Fitting an antibody Fv to a DUF1524 domain-containing protein

This site on a DUF1524 domain-containing protein from Bacteroidota poses a problem of mixed chemistry. Its helices and loops set oily side chains among amides and charges, so a binder must cover nonpolar surface while finding partners for the polar groups it takes away from water.

The target sequence is: MAYTKDQMVYKDKYKWTAKSDKDNPNVRHGKEAKELNRSEGYEMRDFINSLADSWKWKDKPVSLYNNLERIIINEVPRDIHKHDEIKKWIEQKYNVFK

The starting Fv is: VH: QVQLQESGPGLVKPSETLSLTCTVSGFSVSDYALHWVRQAPGKGLEWLGVIEPIGIKSYNTPFTSRLTISVDTSKNQFSLKLSSVTAADTAVYYCARYELLILQHWGQGTLVTVSS VL: EIVLTQSPDFQSVTPKEKVTITCRASQSVDKFLHWYQQKPDQSPKLLIKHANELESGIPSRFSGSGSGTDFTLTINSLEAEDAATYYCQQSLLIPATFGQGTKLEIK

In silico complex, binder last:
């Protein structure tokens, strides 16, 4: 099951704008080239789900998604913004996700 | 070099509040999840709680009514207060830094004895 | 809460022999299982992270294995300095939890 707002660890800390990629089906972009706004909840949710999809996660517990969210917020260097750079950083440090 | 050091009174009377401070160096308290763990004499490790960089606090269930963890960024310290202590709260108290989902760096620990 | 159960609680071991300590989780922790060594009057020291990754500076005689619910710490040739208490710890769920500990003594 995809990661949802209600499952997210930091749901009460993010900004939740009405304009996420999920809320606007006409927005398509190269995920590796886009930059992540870590303060925006829909962007975080969609990015986490895109990582899980790219790693072909199936039947993974919510707690694994929670840990991925914690890593992005607390550990990924703040000067790394592009989706593909964040993904590579995570893969290098956390072999357990792929 | 990353270092953590616990400080506070070694003796606390029953029913009073246990108060400890962890002073850190080599990093800012605002950048890492910071944990308290304790160990009663001759017993195993017991996780108490965490404060995360964005300010979220989580406490182990038995302690939710008695425990407060806080941060003082200006002093590069974080602290623990445990109210209404009993002899069961006698333990070595450790502060630790969470990194890579691991308690990777630990302080030396400080023994707190709860006794009349 | 995830309960971690270690086996054995205590083991007296001859130097140079292989030692195996197990940790069983009450539900899957994937690979978010870590091993610590604690000597008397010292803080815990990280040995193995993420089930099988040896921490820098830890002797190669230490190794870890497992995934999901069943994990093993192995010391391939025990040395006298390895007399200590060993704890597993999971980081998949909050609250973080520890095994009850396994005490190793040298015969």
């Amino acid at each position: 099951m995809a990661y949802t707002k209600d499952q997210m660890v930091y749901k009460d800390k993010y900004k939740w704008t009405a304009k996420s990629d999920k809320d606007n089906p006409n927005v398509r972009h190269g995920k590796e080239a886009k930059e992540l706004n870590r303060s925006e909840g829909y962007e975080m949710r969609d990015f986490i789900n895109s990582l899980a999809d790219s790693w072909k996660w199936k039947d993974k517990p919510v707690s694994l998604y929670n840990n991925l969210e914690r890593i992005i917020i607390n550990e990924v260097p703040r000067d790394i913004h592009k989706h593909d750079e964040i993904k590579k950083w995570i893969e290098q440090k956390y072999n357990v996700f792929k | 070099q990353v270092q953590l050091q616990e400080s506070g009174p070694g003796l606390v009377k029953p029913s009073e509040t246990l108060s400890l401070t962890c002073t850190v160096s080599g990093f800012s308290v605002s950048d890492y999840a910071l944990h308290w763990v304790r160990q009663a004499p001759g017993k195993g490790l017991e996780w108490l709680g965490v404060i995360e960089p964005i300010g979220i606090k989580s406490y182990n269930t038995p302690f939710t009514s008695r425990l407060t963890i806080s941060v003082d960024t200006s002093k590069n310290q974080f602290s623990l207060k445990l109210s209404s202590v009993t002899a069961a709260d006698t333990a070595v108290y450790y502060c630790a830094r969470y990194e890579l989902l691991i308690l990777q760096h630990w302080g030396q620990g400080t023994l707190v004895t709860v006794s009349s | 809460e995830i309960v971690l159960t270690q086996s054995p609680d205590f083991q007296s071991v001859t130097p140079k022999e292989k030692v195996t300590i197990t940790c069983r989780a009450s539900q899957s922790v994937d690979k978010f299982l870590h091993w610590y060594q604690q000597k008397p009057d010292q803080s815990p020291k990280l040995l193995i992270k993420h089930a099988n990754e040896l921490e820098s500076g830890i002797p190669s005689r230490f190794s870890g294995s497992g995934s999901g619910t069943d994990f093993t710490l192995t010391i391939n040739s025990l040395e006298a300095e390895d007399a200590a208490t060993y704890y597993c710890q999971q980081s998949l769920l909050i609250p973080a939890t520890f095994g009850q500990g396994t005490k190793l003594e040298i015969k």

Every structure and binding effect here is computed rather than measured. Numbering is sequential along each chain; binder residues are marked VH or VL, and unmarked residues are the target's. Each step alters the working design, the best so far.

Is complex formation favoured or disfavoured by VH Glu52Tyr, VH Glu99His and VL His50Phe together? Disfavoured, the prediction says. VH Glu52 hydrogen-bonds to the target's Tyr10 and Asn74, whereas tyrosine gives up these bonds and rests against Arg70. The other changed positions keep their contacts, though VL Lys31 leaves Val96. The lost hydrogen bonds are a plausible cause, but no change is tested alone.

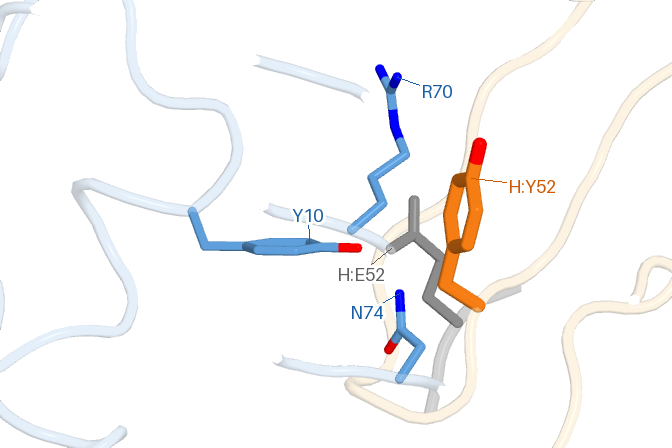
VH Glu52Tyr, with the old side chain gray, the new one orange, and target Tyr10, Arg70 and Asn74 blue. These views use one predicted model apiece and draw its polar contacts as dashes; some don't hold up in repeat predictions, and the text doesn't count them.

Is VH Leu101Met favourable or unfavourable for binding? Neither; it is predicted to be about neutral, and leucine stays. In CDR-H3, both flexible, nonpolar residues lie against Asn67, Ile71 and Tyr94 and hydrogen-bond to Tyr94 through their backbone.

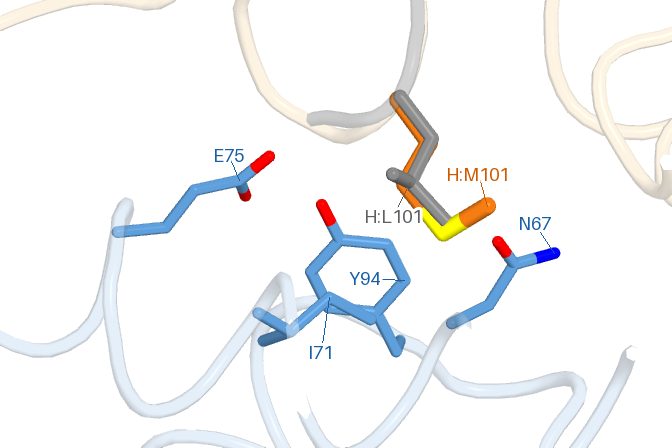
VH Leu101Met with target Asn67, Ile71, Glu75 and Tyr94.

Should I prioritize a binder with VH Pro53Asn, VH Leu101Trp and VL His50Asp? No; predicted binding falls sharply. Beforehand, the proline touches Asn74, the leucine sits by Ile71, and the histidine covers Tyr94 and Val96. The variant cannot be placed reliably, so crowding by tryptophan is only a guess.

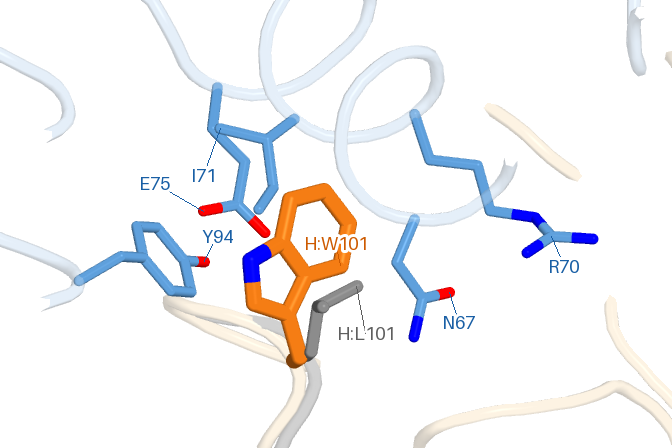
VH Leu101Trp, laid onto the earlier design's pose, with target Asn67, Ile71 and Tyr94.

Does VL Leu92Asn favour or disfavour complex formation? It is predicted to disfavour it strongly. This CDR-L3 leucine covers Ser63 and Leu64, and its backbone bonds to Asn67. With asparagine, no dependable arrangement emerges. Since the two are similar in size, the loss of nonpolar surface probably matters.

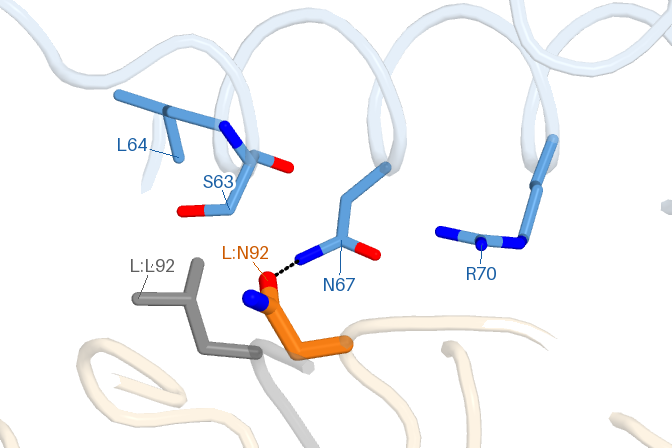
VL Leu92Asn with target Ser63, Leu64 and Asn67.

Are VH Glu52Asp, VH Leu101Phe and VL Lys31Glu jointly favourable for binding? They are computed to be very unfavourable. They shorten the acid reaching Tyr10 and Asn74, put a ring by Ile71 and reverse a charge beside Val96. The resulting complex is too uncertain to assign blame.

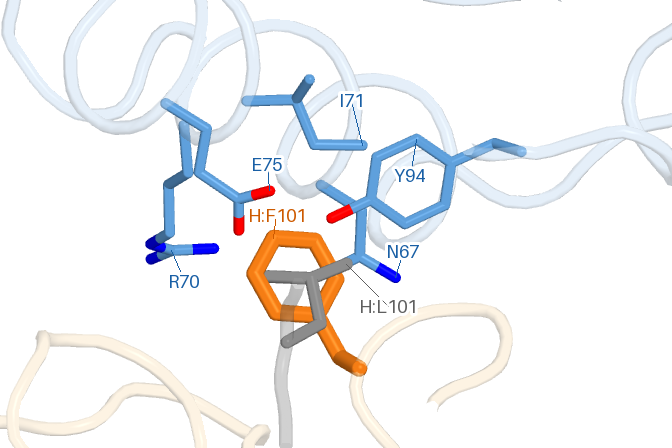
VH Leu101Phe with target Asn67, Ile71 and Tyr94.

Should I prioritize VH Leu101Phe alone? No; modelled binding falls. Phenylalanine keeps Asn67 and Ile71 but trades Tyr94 for Arg70, and the Fv shifts. VL Asp30 gains hydrogen bonds to the backbone of Asn95 and Val96, while VH Glu52 loses its bond to Tyr10, VH Ile56 leaves Tyr10 and VH Pro53 leaves Asn74. The rigid ring seems to fit only by unsettling CDR-H2.

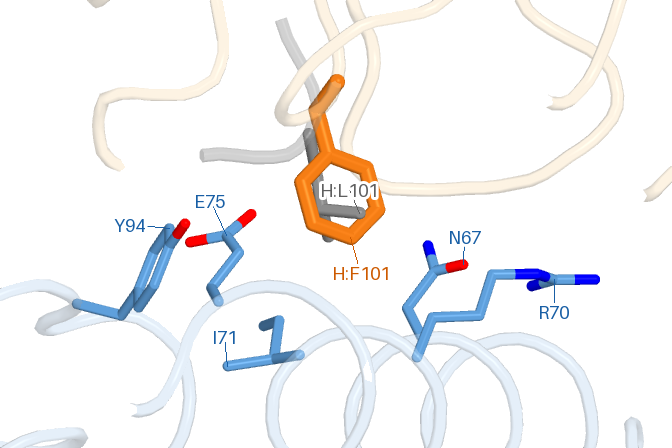
VH Leu101Phe with target Asn67, Arg70, Ile71 and Tyr94.

Is complex formation favoured by VH Leu101Asp with VL Glu53Tyr? It is heavily disfavoured in the prediction, which yields no trustworthy placement. VL Glu53 only grazes Asn95 beforehand, whereas the leucine nestles against Ile71 and Tyr94. Burying a charge there is the likelier cost, though the pairing leaves this unproven.

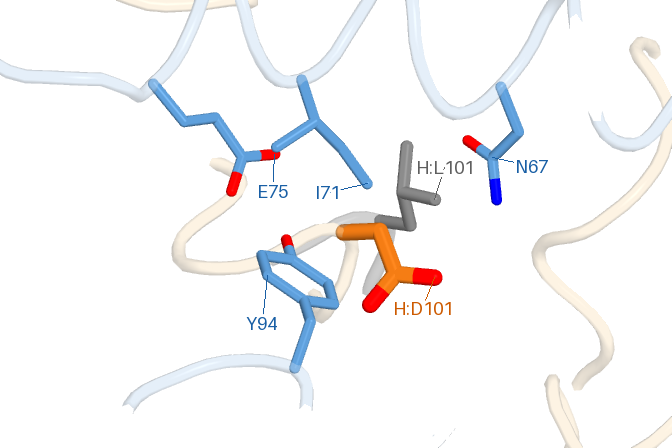
VH Leu101Asp with target Asn67, Ile71, Glu75 and Tyr94.

Is VH Ala33Val favourable or unfavourable for binding? Favourable, as predicted, and it enters the working design. Alanine at this CDR-H1 position has no consistent target contact. Valine reaches Asn74, while VH Pro53 loosens its hold on that residue. The larger, branched side chain probably fills spare room.

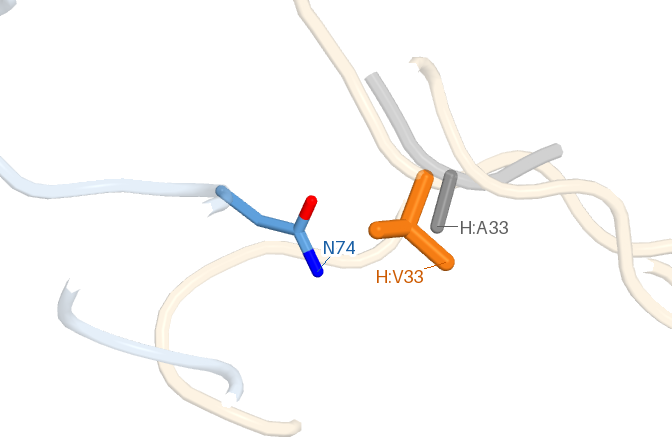
VH Ala33Val with target Asn74.

Do VH Pro53Arg, VH Leu101Met and VL Asp30Glu together deserve priority? Yes; predicted binding rises, and all three are carried forward. The arginine replaces a glancing contact at Asn74 with hydrogen bonds to the backbone of Ile73, Asn74 and Val76. Its guanidinium group suits backbone carbonyls, which may offset the nearby positive charges of Arg38 and Arg78.

The methionine keeps leucine's packing and makes backbone hydrogen bonds to Glu75 and Tyr94. VL Glu30 retains aspartate's salt bridge to Lys60 and also reaches Pro61. Elsewhere, the VH Ser30 backbone bonds to Arg78, and VH Ile54 exchanges Lys13 for Ile73. The gain belongs to the set.

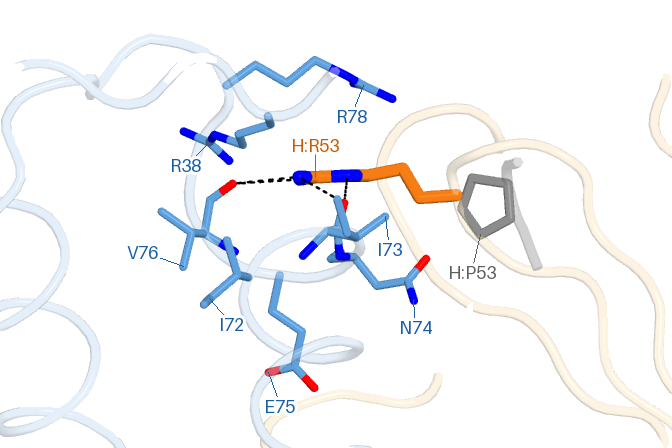
VH Pro53Arg with target Arg38, Ile73, Asn74, Val76 and Arg78.

Is complex formation favoured or disfavoured by VH Arg53Trp? Disfavoured, by the computation. Tryptophan lies against Ile73 and Arg78 but lacks arginine's bonds to the target backbone. VH Glu52 also loses its bond to Asn74, VL Glu53 its bond to Asn95, and VH Ile54 its contact with Ile73. Hydrogen bonding appears worth more here than relief from charge repulsion.

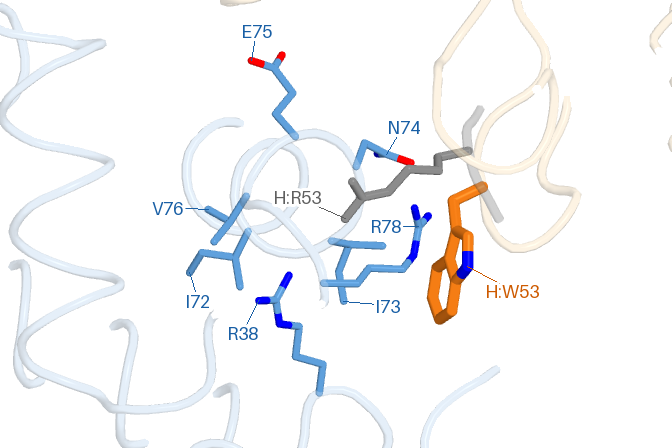
VH Arg53Trp with target Ile73, Asn74, Val76 and Arg78.

Is VL Leu93Thr favourable or unfavourable? Neither; predicted binding is about the same, so leucine remains. Threonine only brushes Ser63, where leucine sits closely, and the VH Met101 backbone loses its bond to Glu75. Those contacts seem to contribute little.

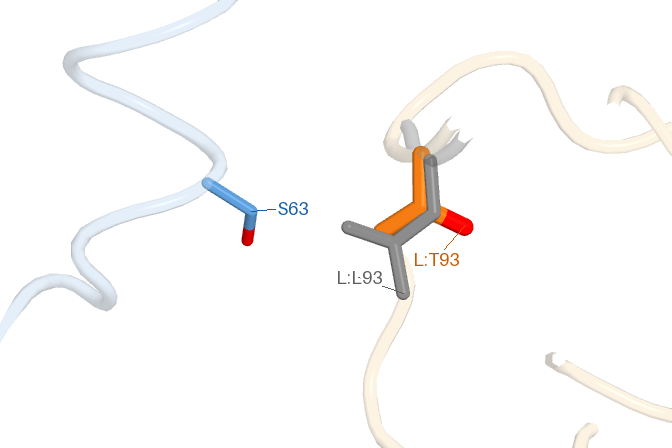
VL Leu93Thr with target Ser63.

Should I prioritize VH Glu52Asp with VL Leu92Val? No; binding is expected to fall. Aspartate keeps the hydrogen bond to Tyr10 but misses Asn74. Valine loses Leu64 and the backbone bond to Asn67, merely skimming Ser63, Asn67 and Arg70. Both preserve chemical character while shortening reach, and either could be responsible.

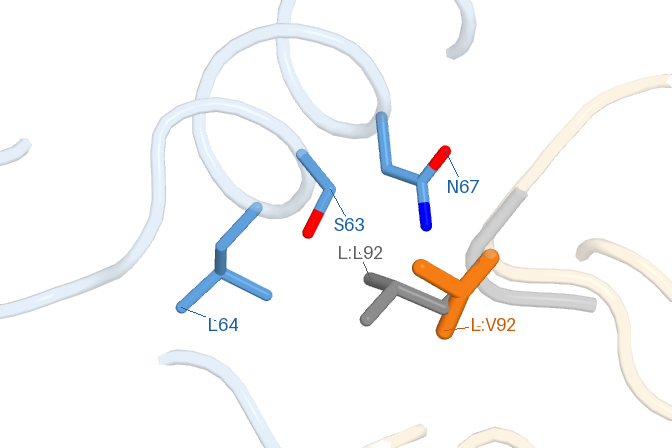
VL Leu92Val with target Ser63, Leu64 and Asn67.

Do VH Ile56Val and VH Ile102Ser favour or disfavour complex formation? They are predicted to favour it, and both join the working design. Valine stays on Tyr10 but leaves Lys13, and neither residue at VH 102 steadily touches the target. The bonds from VL Glu53 to Asn95 and from the VL Leu92 backbone to Asn67 disappear. The contacts do not explain this gain.

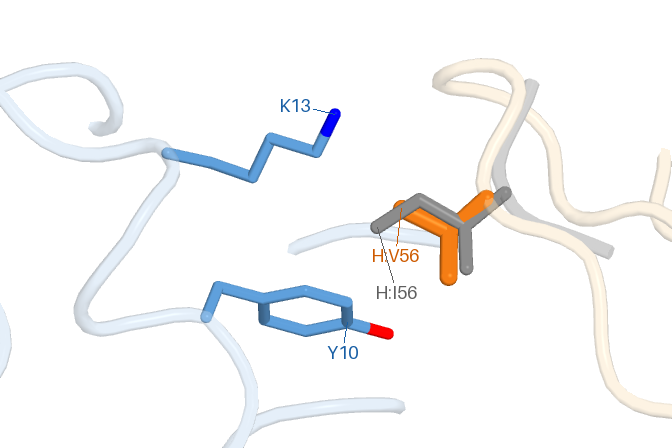
VH Ile56Val with target Tyr10 and Lys13.

Is VH Glu52Tyr with VH Arg53Pro favourable or unfavourable for binding? Strongly unfavourable, as modelled. Tyrosine again abandons Tyr10 and Asn74 for Arg70. Proline, unable to donate hydrogen bonds, scarcely meets Asn74, and the VH Met101 backbone loses its bond to Glu75. Dismantling the polar network around Asn74 probably explains the large drop.

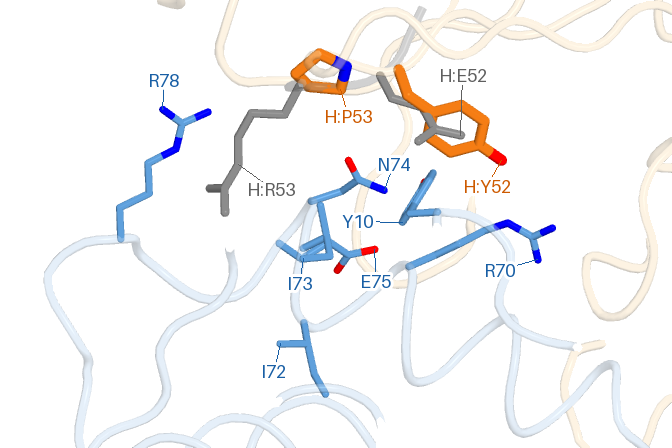
VH Arg53Pro and VH Glu52Tyr with target Tyr10, Arg70, Asn74 and Arg78.

Should I prioritize VH Arg53His with VL Leu92Gln? No; predicted binding falls. Histidine touches Asn74 and bonds to Arg78, but forfeits arginine's grip on the target backbone. Glutamine replaces packing against Ser63 and Leu64 with hydrogen bonds to Ser63 and Asn67, while the VL Ser91 backbone loses its bond to Asn67. The new bonds apparently fail to repay the combined losses.

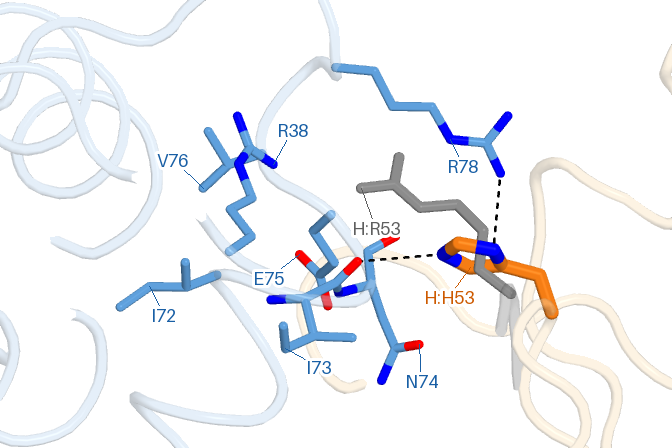
VH Arg53His with target Ile73, Asn74, Val76 and Arg78.

The best design overall carries VH Ala33Val, VH Pro53Arg, VH Ile56Val, VH Leu101Met, VH Ile102Ser and VL Asp30Glu. It is predicted to bind far better than the start, with a confidently modelled interface.

Its sequence is: VH: QVQLQESGPGLVKPSETLSLTCTVSGFSVSDYVLHWVRQAPGKGLEWLGVIERIGVKSYNTPFTSRLTISVDTSKNQFSLKLSSVTAADTAVYYCARYELMSLQHWGQGTLVTVSS VL: EIVLTQSPDFQSVTPKEKVTITCRASQSVEKFLHWYQQKPDQSPKLLIKHANELESGIPSRFSGSGSGTDFTLTINSLEAEDAATYYCQQSLLIPATFGQGTKLEIK

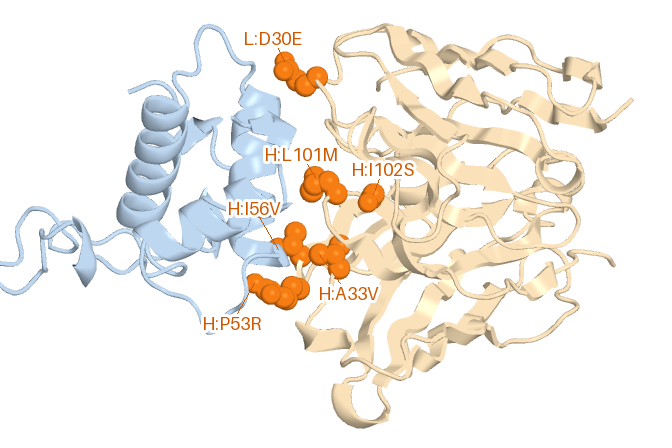
The final complex, with the target pale blue, the binder pale orange and side chains that differ from the start as orange spheres.

The predictions favour a binder that surrounds the target's Asn74: glutamate at VH 52 to bond with both it and Tyr10, arginine at VH 53 for the neighbouring backbone, and valine at VH 33 for close packing. Along the helices, they favour leucine or methionine at VH 101 against Ile71 and Tyr94, and leucine at VL 92 against Leu64. VL Phe32 and VL His50 cover Val96, and VL Glu30 and VH Asp31 pair with Lys60 and Arg78 respectively, though none is tested alone. VL 93 tolerates threonine, and the smaller VH Val56 and VH Ser102 help as a pair.

Single changes argue against phenylalanine at VH 101, tryptophan at VH 53 and asparagine at VL 92. Combined changes suggest, less firmly, avoiding tryptophan or an acid at VH 101, aspartate or tyrosine at VH 52, proline or histidine in place of VH Arg53, and valine or glutamine at VL 92.